# Side-chain replacements in a minibinder against a sugar transferase

Sugar transferase target: MDPQYYEFKSLCKDNSNKMIVFNKDYLDLKKQFIQAMMNNSNIRIKNNGIKYFYNEKLNETFTYYDIKDTIKSEKRNGNIITIVYDKKYKKMPKPFATYIRYKYENDGVFLRGDEGSGLYFTYEEVFTCSYFDNFK

Starting minibinder: SEEEEEELLEMAFQAMQVLKDNYGIEIDEEMVEDLLEFVAEKNNNPNSKGKISSIVDSFKKKRKKRQ

The two are predicted to dock like this:
Amino acid sequence: MDPQYYEFKSLCKDNSNKMIVFNKDYLDLKKQFIQAMMNNSNIRIKNNGIKYFYNEKLNETFTYYDIKDTIKSEKRNGNIITIVYDKKYKKMPKPFATYIRYKYENDGVFLRGDEGSGLYFTYEEVFTCSYFDNFK
Amino acid sequence: SEEEEEELLEMAFQAMQVLKDNYGIEIDEEMVEDLLEFVAEKNNNPNSKGKISSIVDSFKKKRKKRQ
Repeated sequence: MDPQYYEFKSLCKDNSNKMIVFNKDYLDLKKQFIQAMMNNSNIRIKNNGIKYFYNEKLNETFTYYDIKDTIKSEKRNGNIITIVYDKKYKKMPKPFATYIRYKYENDGVFLRGDEGSGLYFTYEEVFTCSYFDNFK
Repeated sequence: SEEEEEELLEMAFQAMQVLKDNYGIEIDEEMVEDLLEFVAEKNNNPNSKGKISSIVDSFKKKRKKRQ
């Protein structure tokens, strides 16, 4: 059992809500798009089939891909990778927020087991914090 | 292409709807991004291109593994 795996899980728990915000008006745009899609409301379709929504506060329309997270920096300490992301709107040269995510790199073949699958070999190379948080 | 990206987005949201309806999973932005990557990987192999239920089952299995 790799001690850094437990360190990784601890980092995920401690860092889950840390974000530096430069312009809060853009923070919720992708969330609003997701909610509009899931609720089948306030979504329009362009002639080319691309879906978009209107944000009244910004008086502007957005597609899902108008908001992107890009890597600002990446550092490795053993099996733990620390990545700094910028959240950007494609029409703006500077990011509106920045945040940190951790990855745990599983190098090689490992024997694993769980109740649903029994024993098996895994070769998953990288694990992320959000990967398993929603299946409690 | 834009058409391919939109198709992947649609597949991801259909899978999300199944995950929410059948398993009570709350949808957030990070989960959408993870599922988009997963769907893109599945679509890179046309011979193994699955239905929404197959995508959900595979994604749920990967998330059930505690890493």

All structures and effects on binding described here are computed, and none has been tested by experiment.

## The helical faces and adjoining loops

Trial 1 combines L9->A, M31->W and F59->E in the binder. L9 rests against target F33 and Y64, while M31 and F59 graze target N134 and F135, respectively. Predicted binding is far weaker, and the variant cannot be placed reliably on the target. Lost hydrophobic surface, added bulk or the new charge could each be responsible.

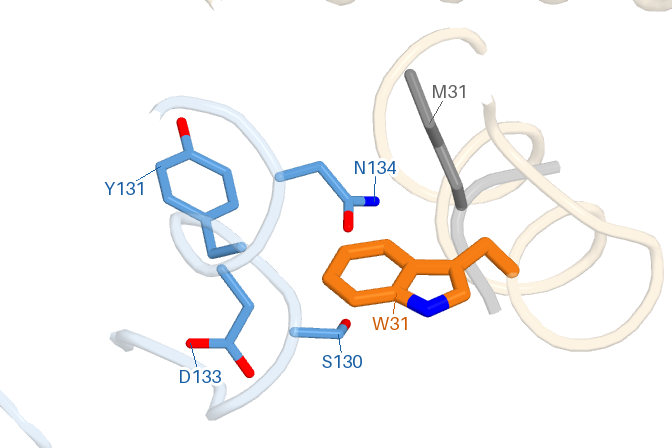
M31->W laid onto the earlier pose near target S130, Y131, D133 and N134, with the old side chain gray, the new one orange and target residues blue. Dashes in these pictures mark polar contacts in a single prediction; some don't hold up in repeat predictions, and the text doesn't count them.

Trial 2 makes P46->T at a loop position with no lasting target contact. The replacement is predicted to be severely damaging. No dependable binding arrangement emerges, which the contacts do not explain; proline may help shape the binder's loop.

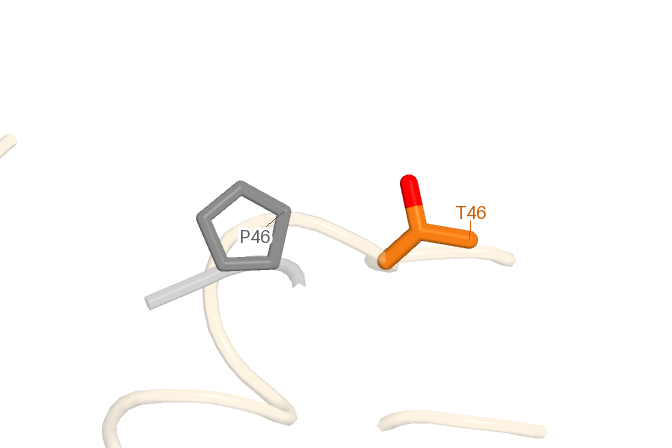
P46->T laid onto the earlier pose, with no target residue near enough to draw.

Trial 3 pairs E26->S with K60->I. E26 brushes target N134, and K60 lies against target F135. Predicted binding is essentially unchanged, so the starting design remains the current lead. Both contacts persist, suggesting that isoleucine can stand in for the hydrocarbon portion of lysine beside the aromatic ring.

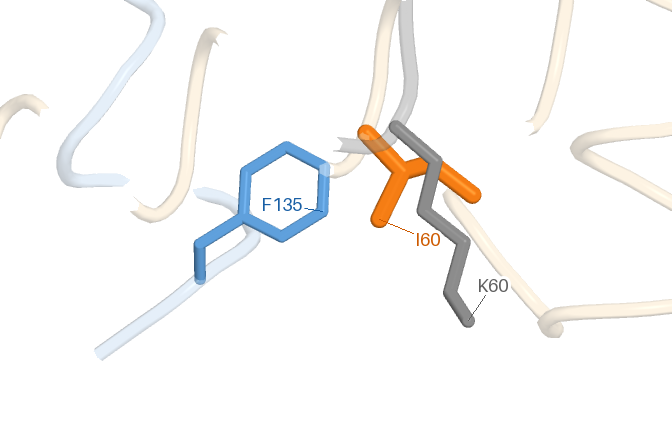
K60->I beside target F135.

Trial 4 introduces E5->R, E6->Q and D28->T. E5 contacts target Y65 and makes a backbone hydrogen bond to it. E6 meets target I50 and forms a salt bridge with target K51 and a hydrogen bond to its backbone, while D28 skims target I34. The combination is predicted to strengthen binding and becomes the current lead.

Binder R5 preserves the old interactions, Q6 keeps only target I50, and T28 has no steady partner. Binder E10 and E30 gain packing against target K51 and R101, respectively, although E30 loses a hydrogen bond to target S130. Removing three negative charges from an acidic binder may help, but no single replacement can be credited.

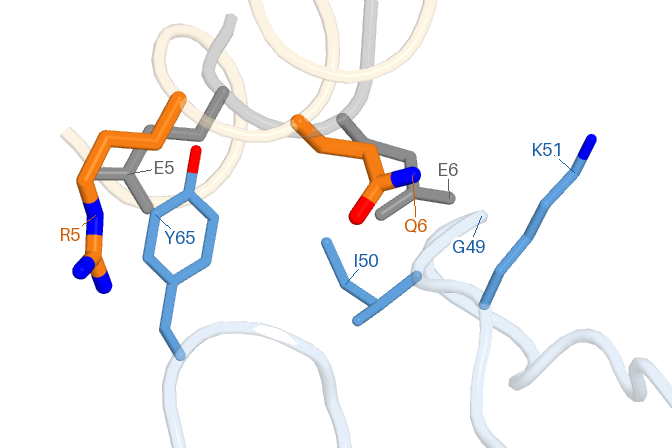
E6->Q and E5->R with target G49, I50, K51 and Y65.

## The hydrophobic patch and the binder's tail

Trial 5 tests V32->T, L36->R and K64->V. V32 sits against target I34 and Y64, L36 also meets target Y64, and K64 has no regular partner. The set is computed to be highly unfavorable and yields no reliable pose. Placing a hydroxyl and a charge on a largely nonpolar contact surface is a plausible cause.

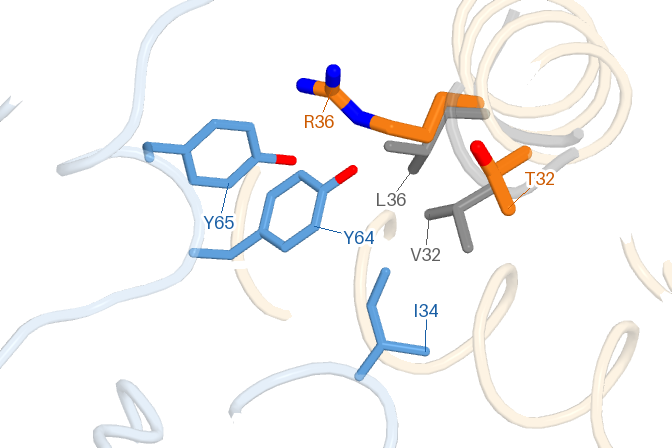
L36->R and V32->T laid onto the earlier pose near target I34, Y64 and Y65.

Trial 6 combines F13->K, E30->Y and V32->M. F13 covers target I34, M37 and M38; E30 contacts target S130 and pairs with the charge of target R101; V32 meets target I34 and Y64. Affinity is expected to fall sharply, and the binder's placement becomes uncertain. A charge in the hydrophobic patch, a lost salt bridge and crowding may all contribute.

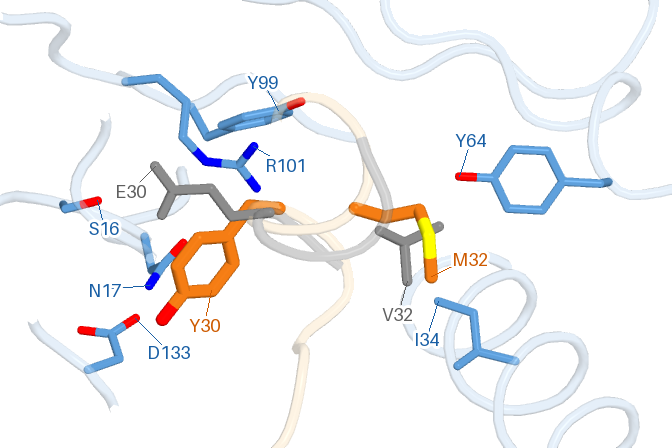
E30->Y and V32->M laid onto the earlier pose, with target residues including I34, Y64, Y99 and R101.

In trial 7, K65->Q alters a tail residue that only grazes target Y5. It is predicted to be tolerated without benefit and is not retained. The glutamine brushes target E125 and F127, so this position probably contributes little with either side chain.

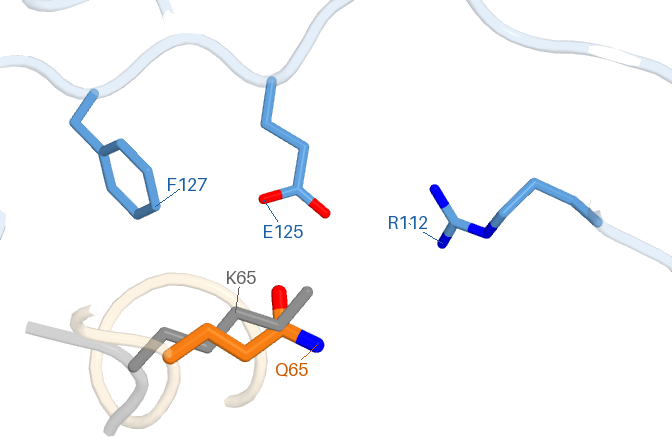
K65->Q near target R112, E125 and F127.

Trial 8 makes L9->F and F13->A on the first helix. L9 contacts target F33 and Y64, and F13 spans target I34, M37 and M38. The pair is predicted to weaken binding. F9 additionally reaches target I34 and M37, but A13 loses target I34, and binder V32 loses target Y64. A ring one turn away apparently cannot reproduce the original fit.

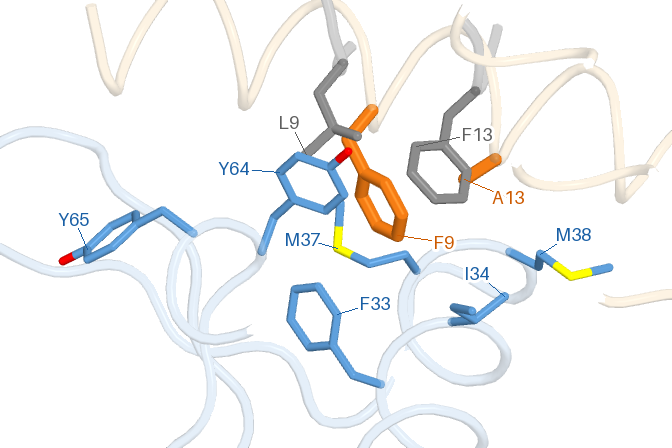
L9->F and F13->A with target F33, I34, M37, M38, Y64 and Y65.

Trial 9 makes I27->A in a loop, where isoleucine lightly touches target I34 and M38. This is predicted to be advantageous, and the variant becomes the current lead. Alanine makes firmer contact with target M38, perhaps because a smaller side chain lets the loop settle closer.

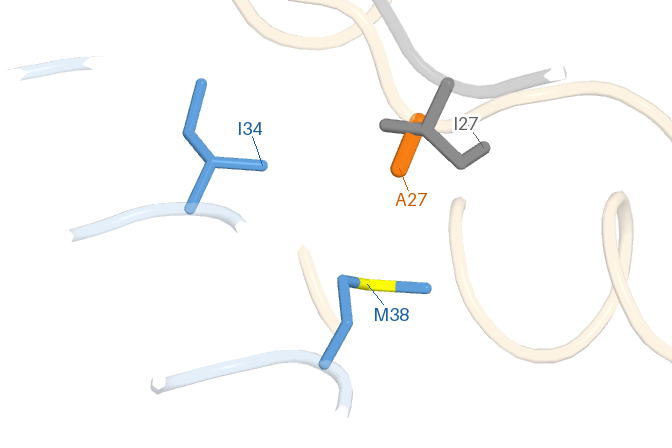
I27->A beside target I34 and M38.

## The surface around target T128, Y131 and F135

Trial 10 lengthens an acidic side chain with D34->E. D34 forms a salt bridge with target R101 and lies against target T128, hydrogen-bonding to it. Predicted binding stays about level, and aspartate is kept. The pose shifts and E34 has no steady contact, while binder L36 gains target Y65. The aspartate's interactions thus appear dispensable, or are offset by the rearrangement.

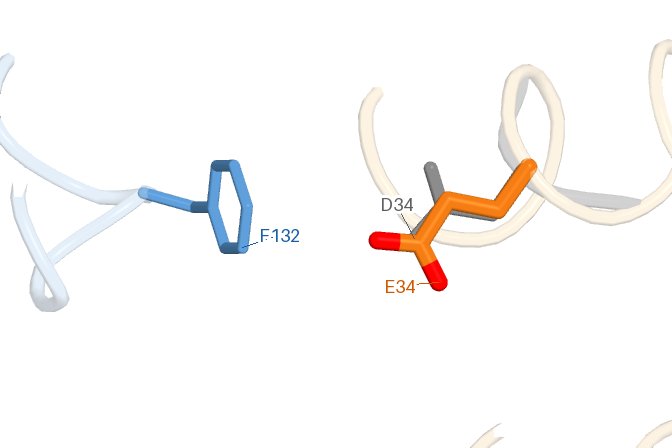
D34->E near target F132, with the old binder laid onto the new pose.

Trial 11 joins E3->V with R63->E. E3 skims target N48 and I50, and R63 leans on target Y131. The computed effect is neutral, leaving the current lead in place. V3 remains marginal, while E63 adds a backbone hydrogen bond to target Y131 and contact with target F135. These interactions seem not to require a positive charge.

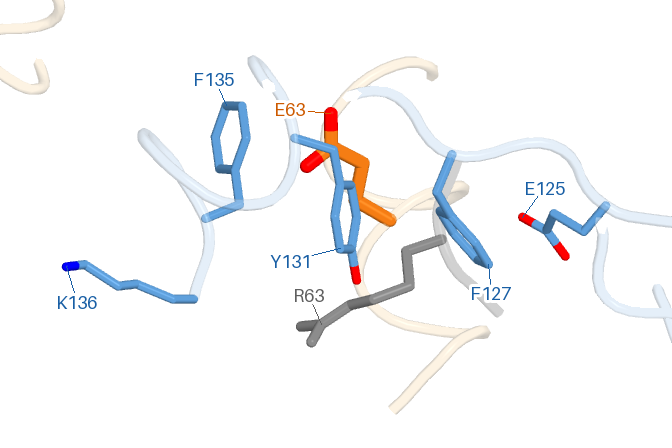
R63->E with target E125, F127, Y131, F135 and K136.

Trial 12 introduces L9->Q, K60->V and R63->G. In the current lead, L9 contacts target Y64 and Y65, K60 meets target F135 and makes a backbone hydrogen bond to target Y131, and R63 rests on that same tyrosine. The set is expected to reduce affinity greatly. Q9 and G63 make only glancing contacts, V60 loses the hydrogen bond, and binder F13 and Q17 leave target M38. Loosening at both aromatic surfaces is a likely explanation.

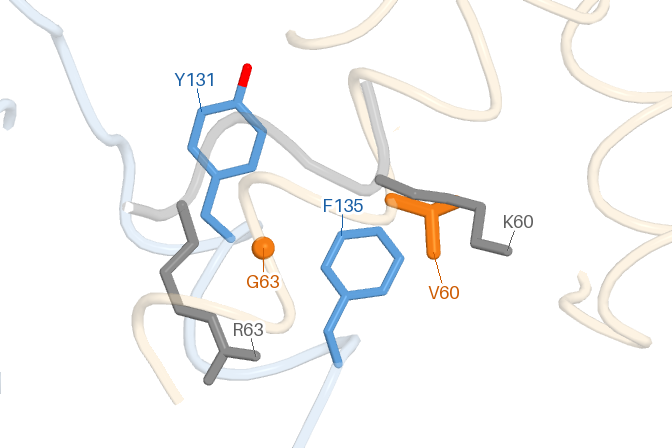
R63->G and K60->V near target Y131 and F135, with the old binder laid onto the new pose.

Trial 13 makes K64->Q at a tail position lacking a steady partner. Predicted binding hardly changes, and the replacement is not adopted. Although the pose shifts, glutamine is also unengaged, suggesting that this charge matters little.

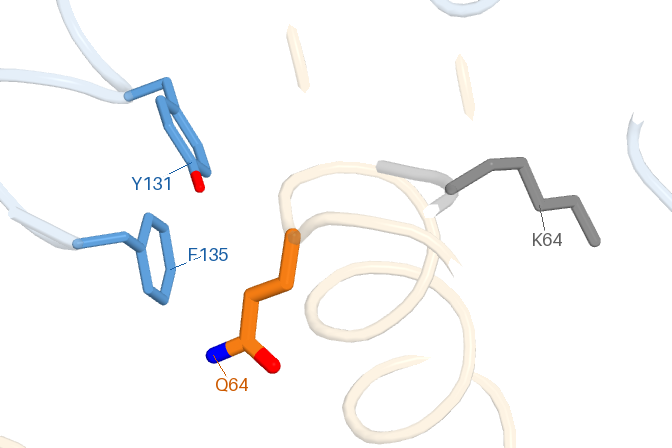
K64->Q near target Y131 and F135, with the old binder laid onto the new pose.

Trial 14 pairs M16->I with R63->E, replacing residues that contact target M38 and Y131, respectively. Predicted binding is weaker. I16 still meets target M38, while E63 moves to target F135. Because R63->E was tolerated in trial 11, the branched isoleucine may fit less well than flexible methionine, though it is not tested alone.

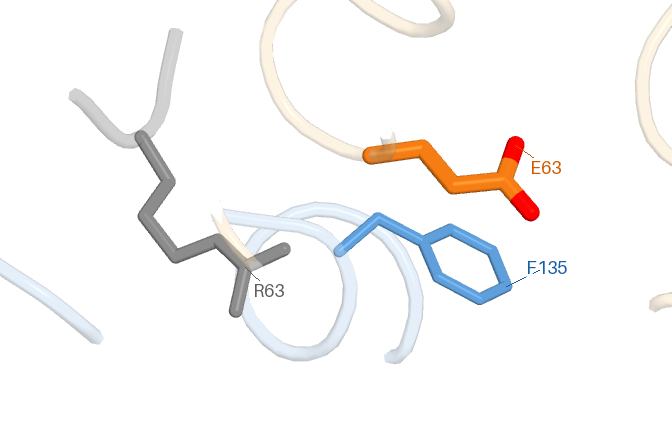
R63->E beside target F135, with the old binder laid onto the new pose.

Trial 15 combines L19->F with R63->E. L19 lies against target F135, and R63 against target Y131. The pair is predicted to be tolerated but does not displace the current lead. F19 keeps its partner, and E63 contacts target Y131, F132 and F135. There seems to be room for a ring at binder position 19, but the extra contacts bring no evident gain.

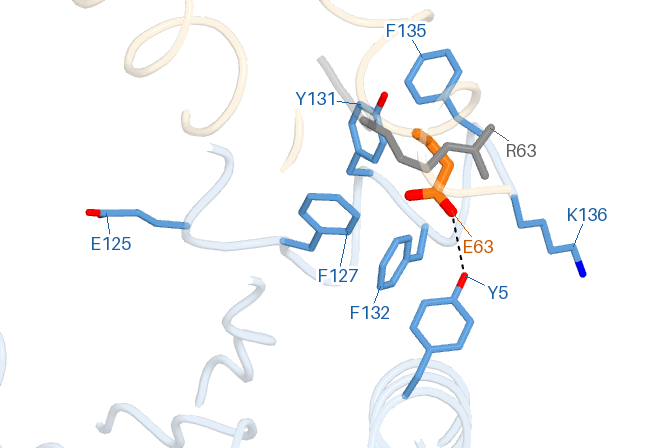
R63->E with target residues including Y131, F132 and F135.

Trial 16 makes L19->Y and D34->N. L19 contacts target F135, while D34 engages target R101 and T128. Together they are predicted to weaken binding greatly. The pose shifts, neither new residue holds a contact, and binder E30 loses its salt bridge to target R101. Since F19 and E34 were each tolerated, the added hydroxyl, the lost negative charge or both may be responsible.

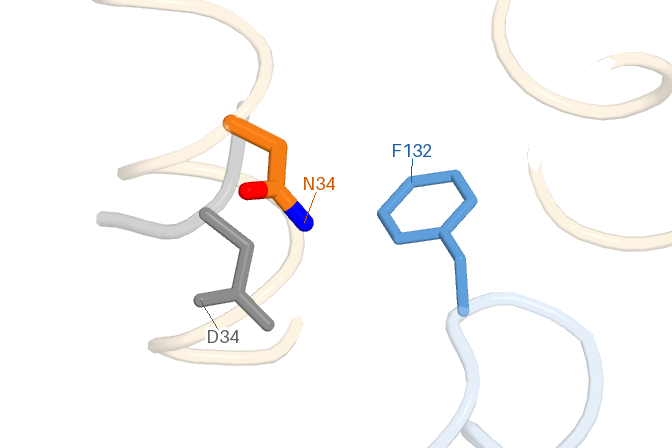
D34->N near target F132, with the old binder laid onto the new pose.

## The surface around target I50, Y64 and Y65

Trial 17 tests L9->I, where leucine contacts target Y64 and Y65. Predicted affinity is similar, and leucine stays. Isoleucine retains both partners, although binder R5 loses its backbone hydrogen bond to target Y65. A nonpolar side chain of this size appears sufficient.

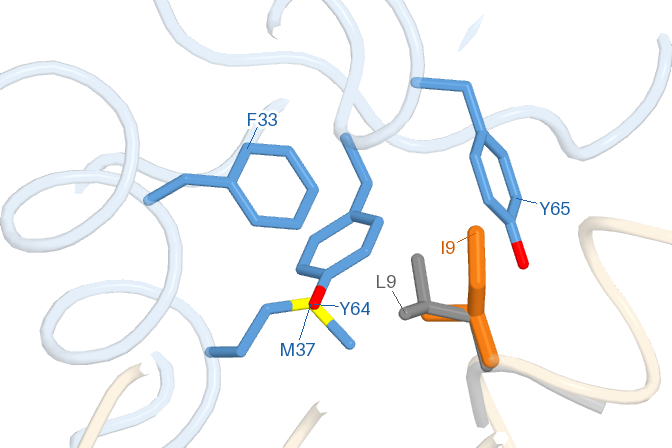
L9->I with target F33, M37, Y64 and Y65.

Trial 18 combines E3->P and E33->D. E3 brushes target N48 and I50, while E33 forms a salt bridge with target K30 and a hydrogen bond with target Y64. The pair is expected to enhance affinity and is carried forward.

Binder P3 only grazes target I50, and D33 keeps both polar interactions despite lying near the like charge of target D69. Binder E30, L36 and K62 gain contacts with target T128, Y65 and V126, respectively, while binder D34 loses its salt bridge. The shorter acid may draw the second helix closer, or proline may stabilize the start of the first.

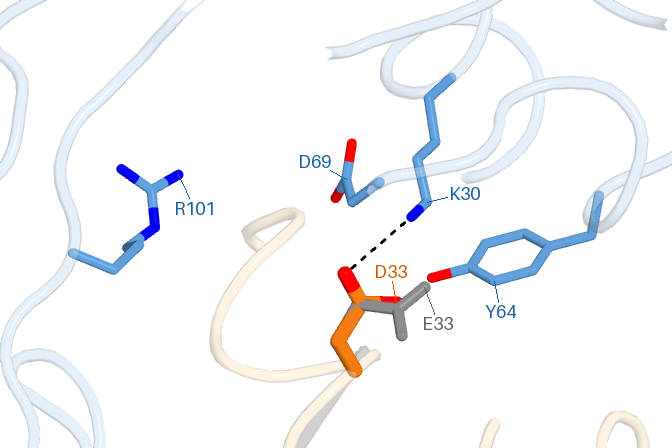
E33->D with target K30, Y64, D69 and R101.

## The whole interface

The best design comes from trial 18 and carries E3->P, E5->R, E6->Q, I27->A, D28->T and E33->D. Its predicted binding is far stronger than that of the starting design.

Final minibinder: SEPERQELLEMAFQAMQVLKDNYGIEATEEMVDDLLEFVAEKNNNPNSKGKISSIVDSFKKKRKKRQ

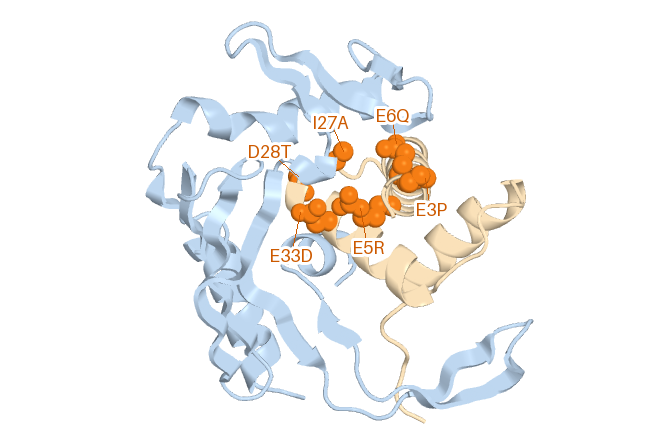
The final complex, with the target pale blue, the binder pale orange and side chains that differ from the start as orange spheres.

The predictions favor a nonpolar binder face over target F33, I34, M37, M38, Y64 and Y65. On the binder, this means leucine or isoleucine at 9, phenylalanine at 13, probably methionine at 16, and aliphatic residues at 32 and 36. A small alanine at 27 is the only gain traced to a single replacement. Beside target F135, leucine or phenylalanine suits binder position 19, and lysine or isoleucine suits 60.

Along the second helix, the predictions favor acids: binder E30 facing target R101, D33 facing target K30 and Y64, and either acid at 34. At the edges, the binder's R5, Q6 and T28 are favored as a group, as is P3 together with D33, while tail positions 63 to 65 accept some changes of charge.

The predictions argue against replacing binder P46 with threonine, even though it lies outside the interface. They also disfavor shrinking binder residues 9 or 13 and adding polar groups at 9, 13, 19, 32 or 36, although those lessons rest on combined replacements.